The target is 2,5-diamino-6-ribosylamino-4(3H)-pyrimidinone 5'-phosphate reductase from Hypocreales.

Target sequence: MHLRYNVAQSLDGFIAPRDESTSWIVPDESIDFDALHESFDYYIMGRRTWDVMCTLEPNPCLKKTPGSVIVISRTLKQQDHPNITILKDGYIDVIQQLKKRHGKGIWLMGGGWLAAECLEAKLLDAVDVAVIPVLLRDGFKMVEGGLSGSCYKLELQSSERLYSSGILMAKYQVVYE

Starting minibinder sequence: SLALALFAHFIFILAAFYEPEDRREIYRIFQRVYQEARERGGRGSAEEAWEKFKREVKEYLES

Predicted structure:
Amino acid sequence: MHLRYNVAQSLDGFIAPRDESTSWIVPDESIDFDALHESFDYYIMGRRTWDVMCTLEPNPCLKKTPGSVIVISRTLKQQDHPNITILKDGYIDVIQQLKKRHGKGIWLMGGGWLAAECLEAKLLDAVDVAVIPVLLRDGFKMVEGGLSGSCYKLELQSSERLYSSGILMAKYQVVYE
Amino acid sequence: SLALALFAHFIFILAAFYEPEDRREIYRIFQRVYQEARERGGRGSAEEAWEKFKREVKEYLES
Repeated sequence: MHLRYNVAQSLDGFIAPRDESTSWIVPDESIDFDALHESFDYYIMGRRTWDVMCTLEPNPCLKKTPGSVIVISRTLKQQDHPNITILKDGYIDVIQQLKKRHGKGIWLMGGGWLAAECLEAKLLDAVDVAVIPVLLRDGFKMVEGGLSGSCYKLELQSSERLYSSGILMAKYQVVYE
Repeated sequence: SLALALFAHFIFILAAFYEPEDRREIYRIFQRVYQEARERGGRGSAEEAWEKFKREVKEYLES
């Protein structure tokens, strides 16, 4: 299975604003939700994304195949969350083994720190991005990372403009070495 | 807050975690609630929109 980072970002590279402004909101009804839904068997997220999912009643992650939702956390306990998979130390090796299995795909849902760690481990196969036509100027980066000098090349596989919103949908393959 | 941090992701959360029949109605709720928040603007409007959205989705799913 391929590991795909599938995310929306501002034109200037942020996946969320730090404030509560609504300037980020750009609806588009032409997004093919059914195609996205059918492309993945597994869903990987960090603790921040999981915490937001827990505010939904009912939590829709719990309707997925048991164990297919994977949360990376050092502090959550597996015994408290029997229907999802909690990974802490050694999660990179677990992701690598999961990628060797046959299936549809693995959706890396973020955030930017987890995406950076997957890139550094050479696990991320693709970046599928919805580029929202806004400049946020500040926020949570699409890919976080503190150390200078590293970059990762991308090869464009496809792109499509969503005419009603001006959203650019683009799929990139990650090129290592 | 966390609500706004996930607004752009919410479109993909709909695709990932909701069934087709629920997804259409939840998307309509989302569009209305956040359009209202855009028209009001200002600090806190996204948080209010997120709380309203959660309440209306729960009511829809319980109906």

Every structure and binding outcome here comes from computation, not from experiment.

The binder with A8M is a predicted hit comparable to the starting sequence, which remains the working design. In binder helix 2, Ala8 rests against target Trp24. Methionine keeps that contact and reaches target Ala8, Gln9 and Ile15, while binder Lys54 loses target Leu56. The longer side chain touches more of the target for no net gain.

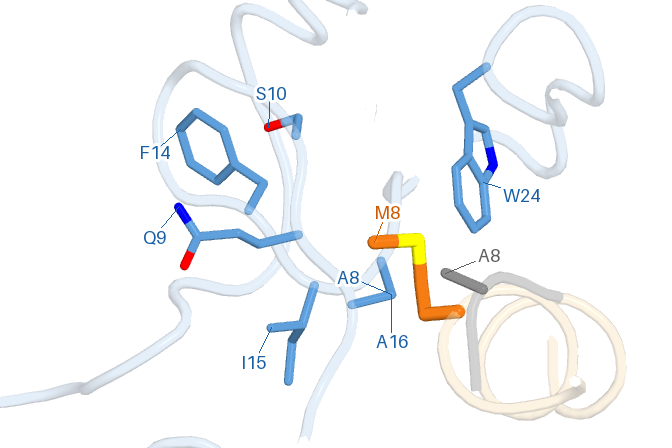
A8M, with the old side chain in gray, the new one in orange, and target residues including Ala8, Gln9, Ile15 and Trp24 in blue. Throughout, dashed lines are the polar contacts of just the one model drawn; the text counts only contacts that most of the models share.

If A37Y is tested, it is expected to come out level with the working design, so the swap is set aside. Ala37, in binder helix 3, only grazes target Thr22, and tyrosine finds no lasting partner. Binder Tyr27 picks up target Pro27, without evident benefit.

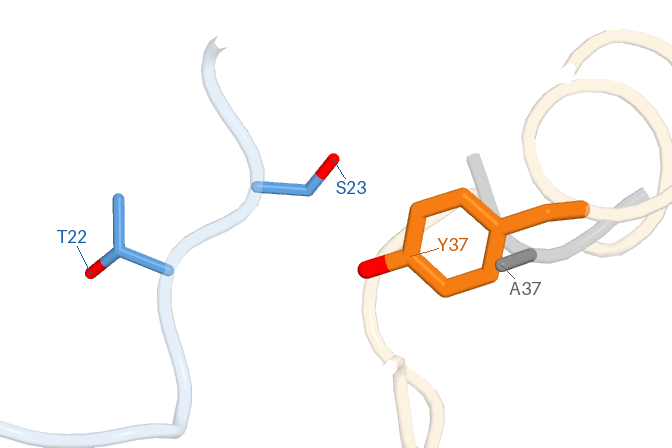
A37Y, shown with target Thr22 and Ser23.

The predicted affinity conferred by Y34L + V57L exceeds that of the working design, and both swaps are carried forward. In binder helix 3, Tyr34 lies against target Ile25, whereas leucine meets both Ile25 and Pro27, a nonpolar pair suited to an aliphatic side chain. In helix 4, Val57 has no steady partner, and its replacement just brushes target Leu56. Elsewhere, binder Phe7 gains target Thr22, and binder His9 settles against target Ala8 and hydrogen-bonds to its backbone. Since the swaps come together, neither can take the credit alone.

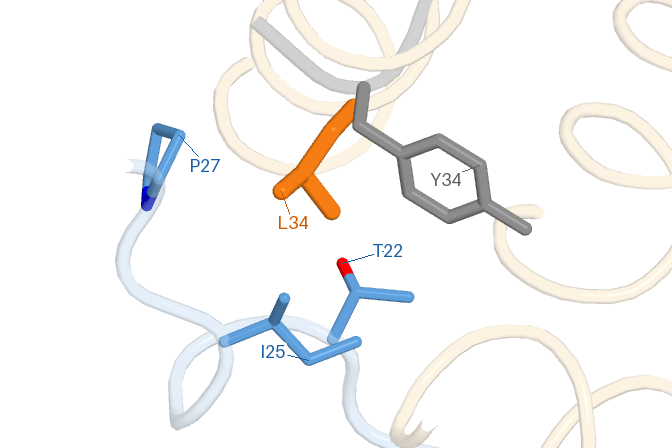
Y34L, shown with target Thr22, Ile25 and Pro27.

As for A15L, the binder ends up binding better in the model, and this mutant becomes the working design. Ala15 in binder helix 2 touches target Phe33 and Leu36, while leucine engages only Phe33. The pose shifts: binder Phe7 gains target Trp24, binder Phe10 gains target Val52, and binder His9 hydrogen-bonds to the backbone of target Met109. Helix 1 gives up contacts with target Glu20 and Val52. The benefit may come from this reseating as much as from leucine meeting an aromatic ring.

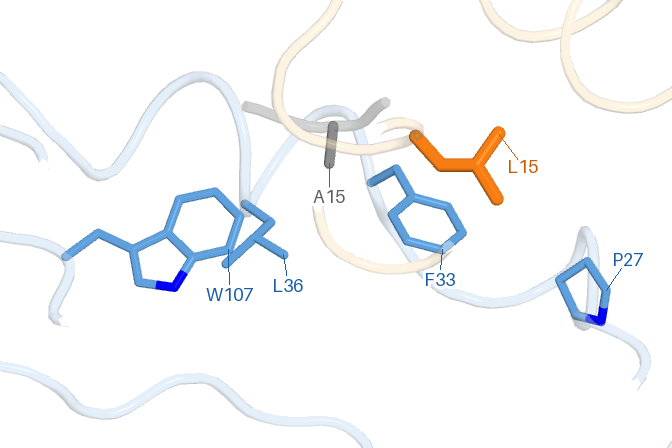
A15L, shown with target Pro27, Phe33, Leu36 and Trp107.

The binder with L15V is a weaker predicted hit than the working design, so leucine stays. Valine touches target Phe33 and Leu36, as alanine does, and the binder loses the Phe7, His9 and Phe10 contacts that come with leucine. New contacts with target Ile25, Val52 and Ala130 do not compensate. A shorter side chain seems unable to hold helix 2 in the same seat.

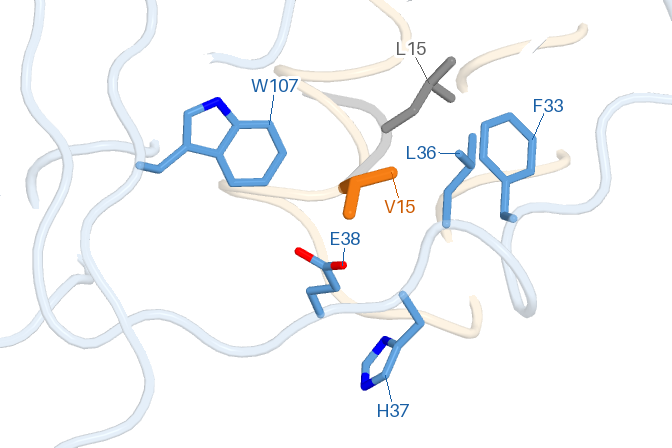
L15V, with the old binder laid onto the new pose beside target Phe33, Leu36 and His37.

If A16V is tested, it should come out level with the working design, according to the prediction. Ala16 in binder helix 2 sits against target Leu36 and Trp107. Valine keeps both and adds target Phe33, while binder Phe12 loses target Val7. There appears to be room for a little more bulk but no reward for it, and alanine is retained.

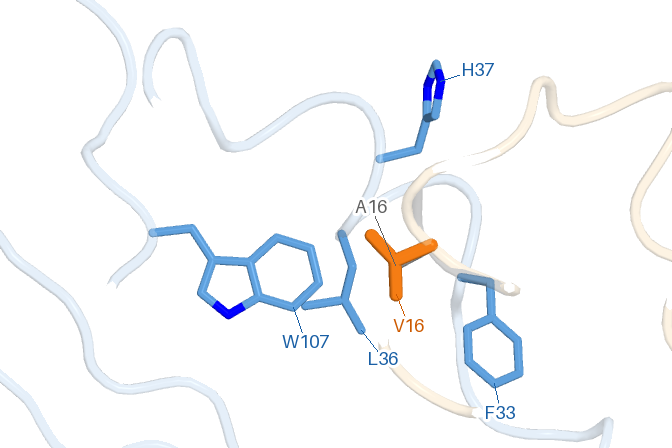
A16V, shown with target Phe33, Leu36, His37 and Trp107.

The computed affinity conferred by L15Y trails that of the working design, and the swap is dropped. Tyrosine keeps leucine's contact with target Phe33, adds target Leu36 and hydrogen-bonds to that residue's backbone. The pose shifts, however. Despite gains at target Ile25 and Ile31, binder Phe10 leaves target Val52 and Met53, and binder Phe12 leaves target Phe33. With alanine and valine also behind, position 15 seems to suit leucine's intermediate size and shape.

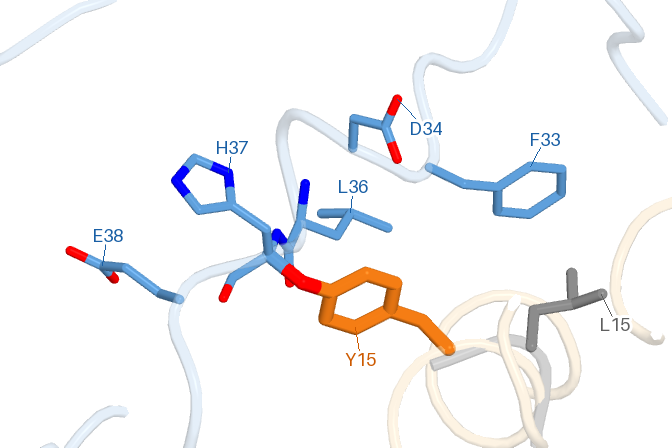
L15Y, with the old binder laid onto the new pose beside target Phe33, Asp34 and Leu36.

As for K54Y, the binder is predicted to end up binding far worse, so lysine stays. Lys54 in binder helix 4 lies along target Thr55 and Leu56, and tyrosine retains only Leu56. Helix 2 suffers too: binder His9 loses its hydrogen bond to the backbone of target Ala8, and binder Phe12 and Leu14 lose target Val7 and Met53, respectively. A rigid ring may fit poorly where a flexible chain lies easily, though the contacts only partly explain so large a drop.

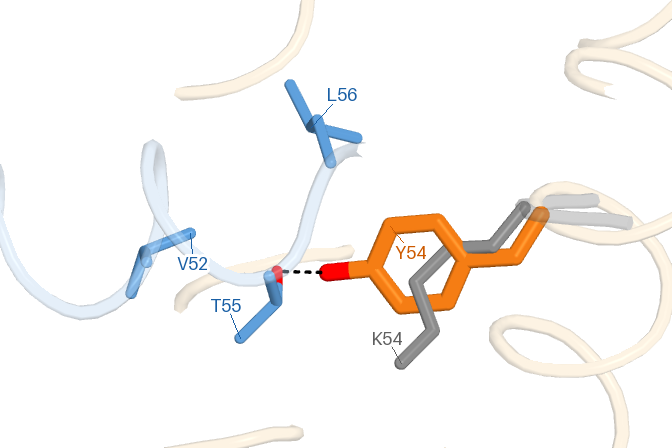
K54Y, shown with target Val52, Thr55 and Leu56.

The binder with L6I is modelled as a hit comparable to the working design, which is unchanged. Leu6 in binder helix 1 has no persistent target contact at this stage, and isoleucine merely skims target Thr22 and Ile25. Binder Phe12 loses target Val7. Moving the branch point of a loosely engaged side chain appears to matter little.

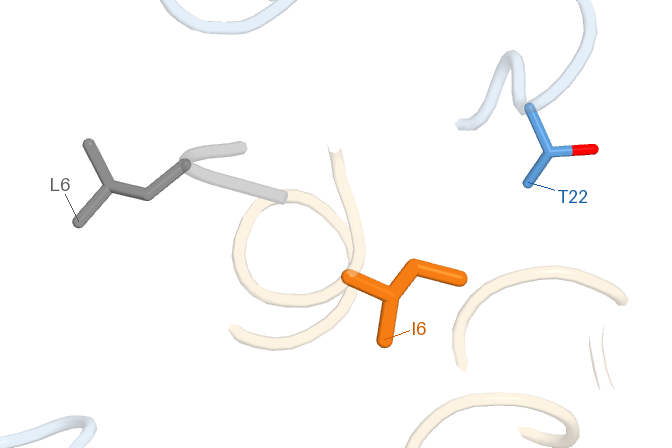
L6I, with the old binder laid onto the new pose beside target Thr22.

If L34D is tested, it is expected to finish level with the working design. Leu34 in binder helix 3 now only grazes target Val26, whereas aspartate hydrogen-bonds to target Ser23. Binder Arg23 and Leu61 also gain contacts with target Asp34 and Pro58, respectively. The cost of stripping water from a carboxylate may offset the new bond. Leucine is kept.

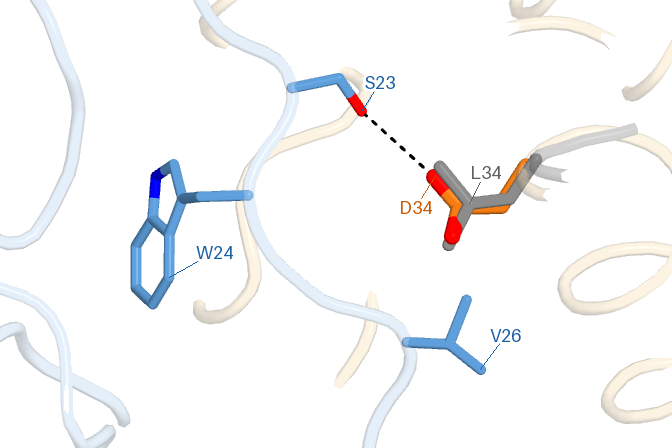
L34D, shown with target Ser23, Trp24 and Val26.

The modelled affinity conferred by I13W falls short of the working design's, and the mutant is not taken further. Ile13 in binder helix 2 leans on target Met109. Tryptophan keeps that contact, adds target Val7 and Trp107, and hydrogen-bonds to the backbone of target Asn6. Meanwhile binder His9 loses its bond to the backbone of target Met109, and binder Phe7 and Phe12 lose target Trp24 and Asn6. The large indole probably makes its contacts at the expense of its neighbours.

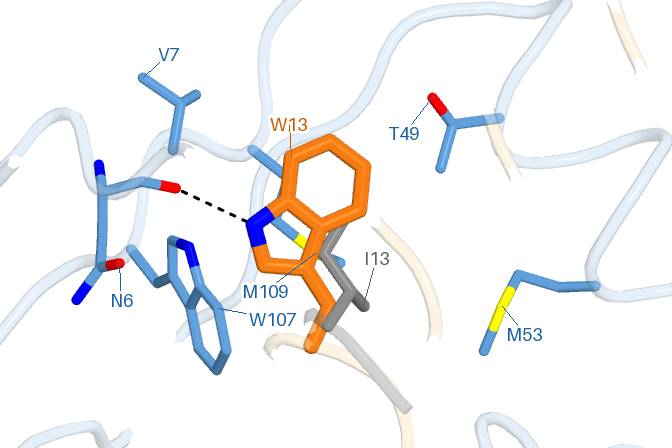
I13W, shown with target Asn6, Val7, Trp107 and Met109.

As for A5L, the binder ends up binding about as well as before in the prediction, so alanine remains. Ala5 in binder helix 1 has no stable partner. Leucine reaches target Arg48, presumably along the nonpolar part of its side chain, but binder Phe7 lets go of target Trp24. The two changes may cancel.

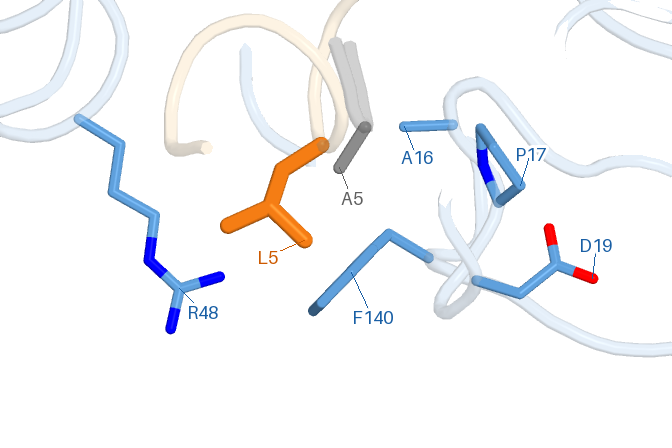
A5L, shown with target Pro17, Asp19, Arg48 and Phe140.

The binder with S1Q is a predicted hit on a par with the working design and is not adopted. Ser1, in the binder's N-terminal loop, holds no steady contact, and glutamine makes only glancing ones with target Arg48, Asp51 and Val52. A flexible polar side chain at the chain end is probably too mobile to add much.

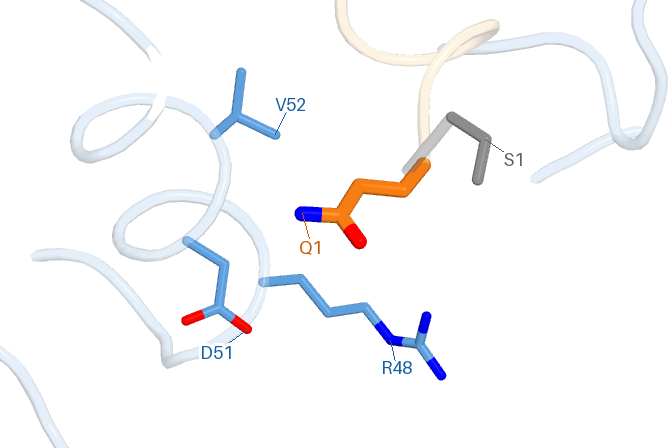
S1Q, with the old binder laid onto the new pose beside target Arg48, Asp51 and Val52.

If W50L is tested, it is predicted to come out behind the working design, so tryptophan stays. Trp50 in binder helix 4 rests on target Leu56, which the smaller leucine apparently cannot reach. Binder Phe7 also loses target Trp24, and binder His9 loses its bond to the backbone of target Ala8. Gains elsewhere, including a hydrogen bond from the backbone of binder Ala16 to target Lys64, do not make up the difference.

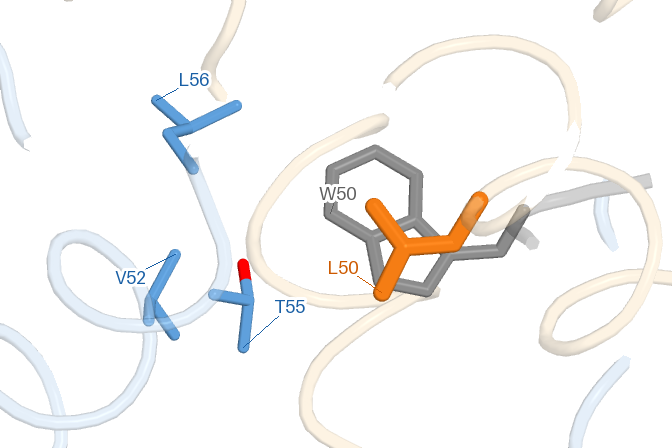
W50L, shown with target Val52, Thr55 and Leu56.

The predicted affinity conferred by F7V trails that of the working design, and the swap is discarded. Phe7, in the binder loop between helices 1 and 2, lies against target Trp24, while valine only brushes target Ile25. Helix 1 gains target Glu20 and Phe140, but binder Leu14 loses target Met53. Valine seems to give up the aromatic contact without finding a firm one of its own.

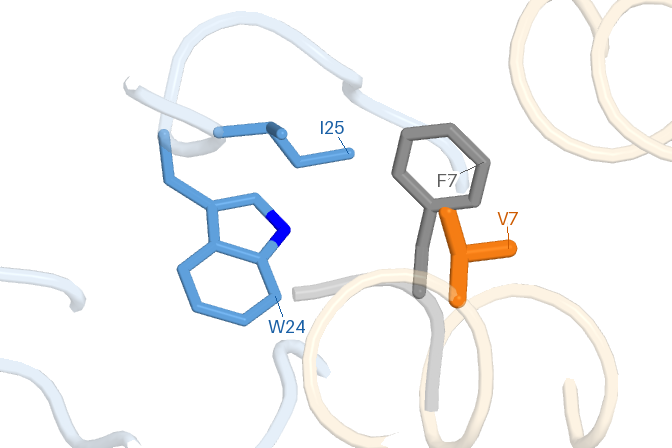
F7V, shown with target Trp24 and Ile25.

As for F7S, the binder is computed to end up binding better, and this mutant becomes the working design. Serine trades the ring's contact with target Trp24 for one with target Ala16. Binder Leu4 gains target Val52, and binder Phe12 loses target Val7. Removing the ring cannot be the whole explanation, since valine does that too. A small polar residue may let the loop settle where a branched or aromatic one cannot, but the contacts do not establish this.

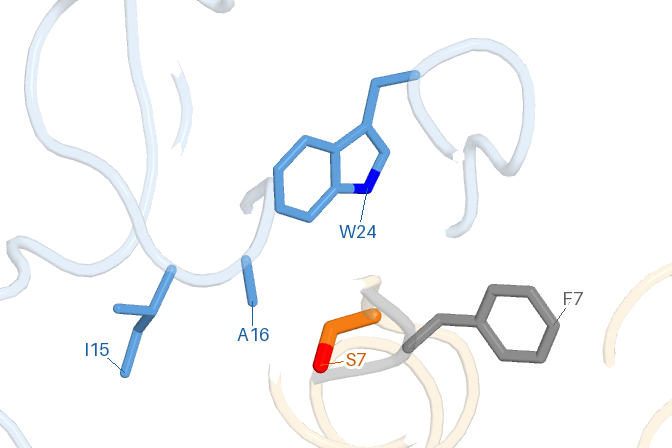
F7S, shown with target Ile15, Ala16 and Trp24.

The binder with Q31M is a stronger predicted hit than the working design, and the swap is kept. Gln31 in binder helix 3 touches target Pro27, and methionine spans both target Ile25 and Pro27. A flexible thioether plausibly suits this nonpolar patch better than an amide does. Binder Phe12 gains target Ala130 and a hydrogen bond from its own backbone to target His37, while losing target Asn6. Binder Leu4 moves from target Val52 to Thr49, and binder Ala16 releases target Leu36.

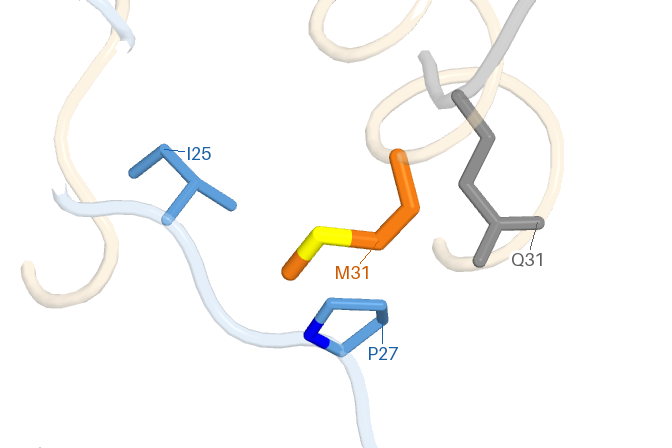
Q31M, shown with target Ile25 and Pro27.

The best design of the series carries F7S + A15L + Q31M + Y34L + V57L. Its predicted binding is far better than that of the starting design, and its interface is modelled with confidence.

Final sequence: SLALALSAHFIFILLAFYEPEDRREIYRIFMRVLQEARERGGRGSAEEAWEKFKRELKEYLES

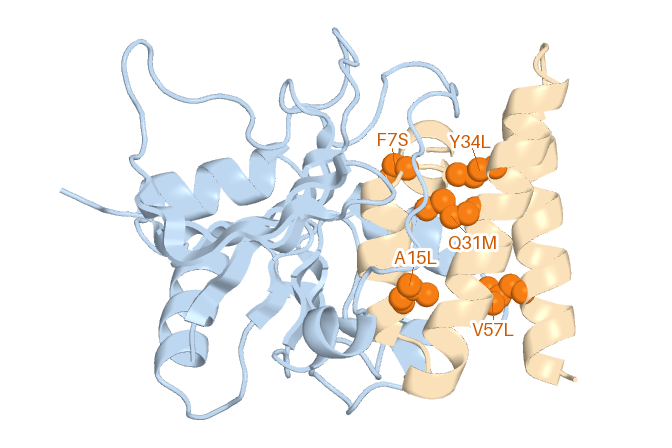
The whole final complex, with the target in pale blue, the binder in pale orange and the side chains that differ from the start as orange spheres.

The predictions favor a binder that lays a largely nonpolar helix 2 across the target's strands and neighbouring helices. Binder His9 hydrogen-bonds to the backbones of target Ala8 and Met109, and most mutants with weaker predicted binding lose one of these bonds. Binder Phe10 covers target Val52 and Met53, Phe12 meets target Ile31, Leu36 and Ala130, and Phe17 sits among target Tyr43, Met45, Pro60 and Met109. None of these binder residues is varied, so their importance is inferred from contacts.

Among the binder positions that are varied, the predictions favor leucine at 15 against target Phe33, isoleucine over tryptophan at 13, a small serine in the loop at 7, and methionine at 31 over target Ile25 and Pro27. Near target Leu56, they prefer a large tryptophan at 50 and a flexible lysine at 54. The leucines at 34 and 57 are supported only as a pair, and aspartate does about as well at 34. The swaps at 1, 5, 6, 8, 16 and 37 make little difference.

The predictions argue against tyrosine at 54 above all, and also against tryptophan at 13, alanine, valine or tyrosine at 15, valine at 7 and leucine at 50. Extra contacts at a swapped residue appear to be worth little if they unsettle the rest of helix 2.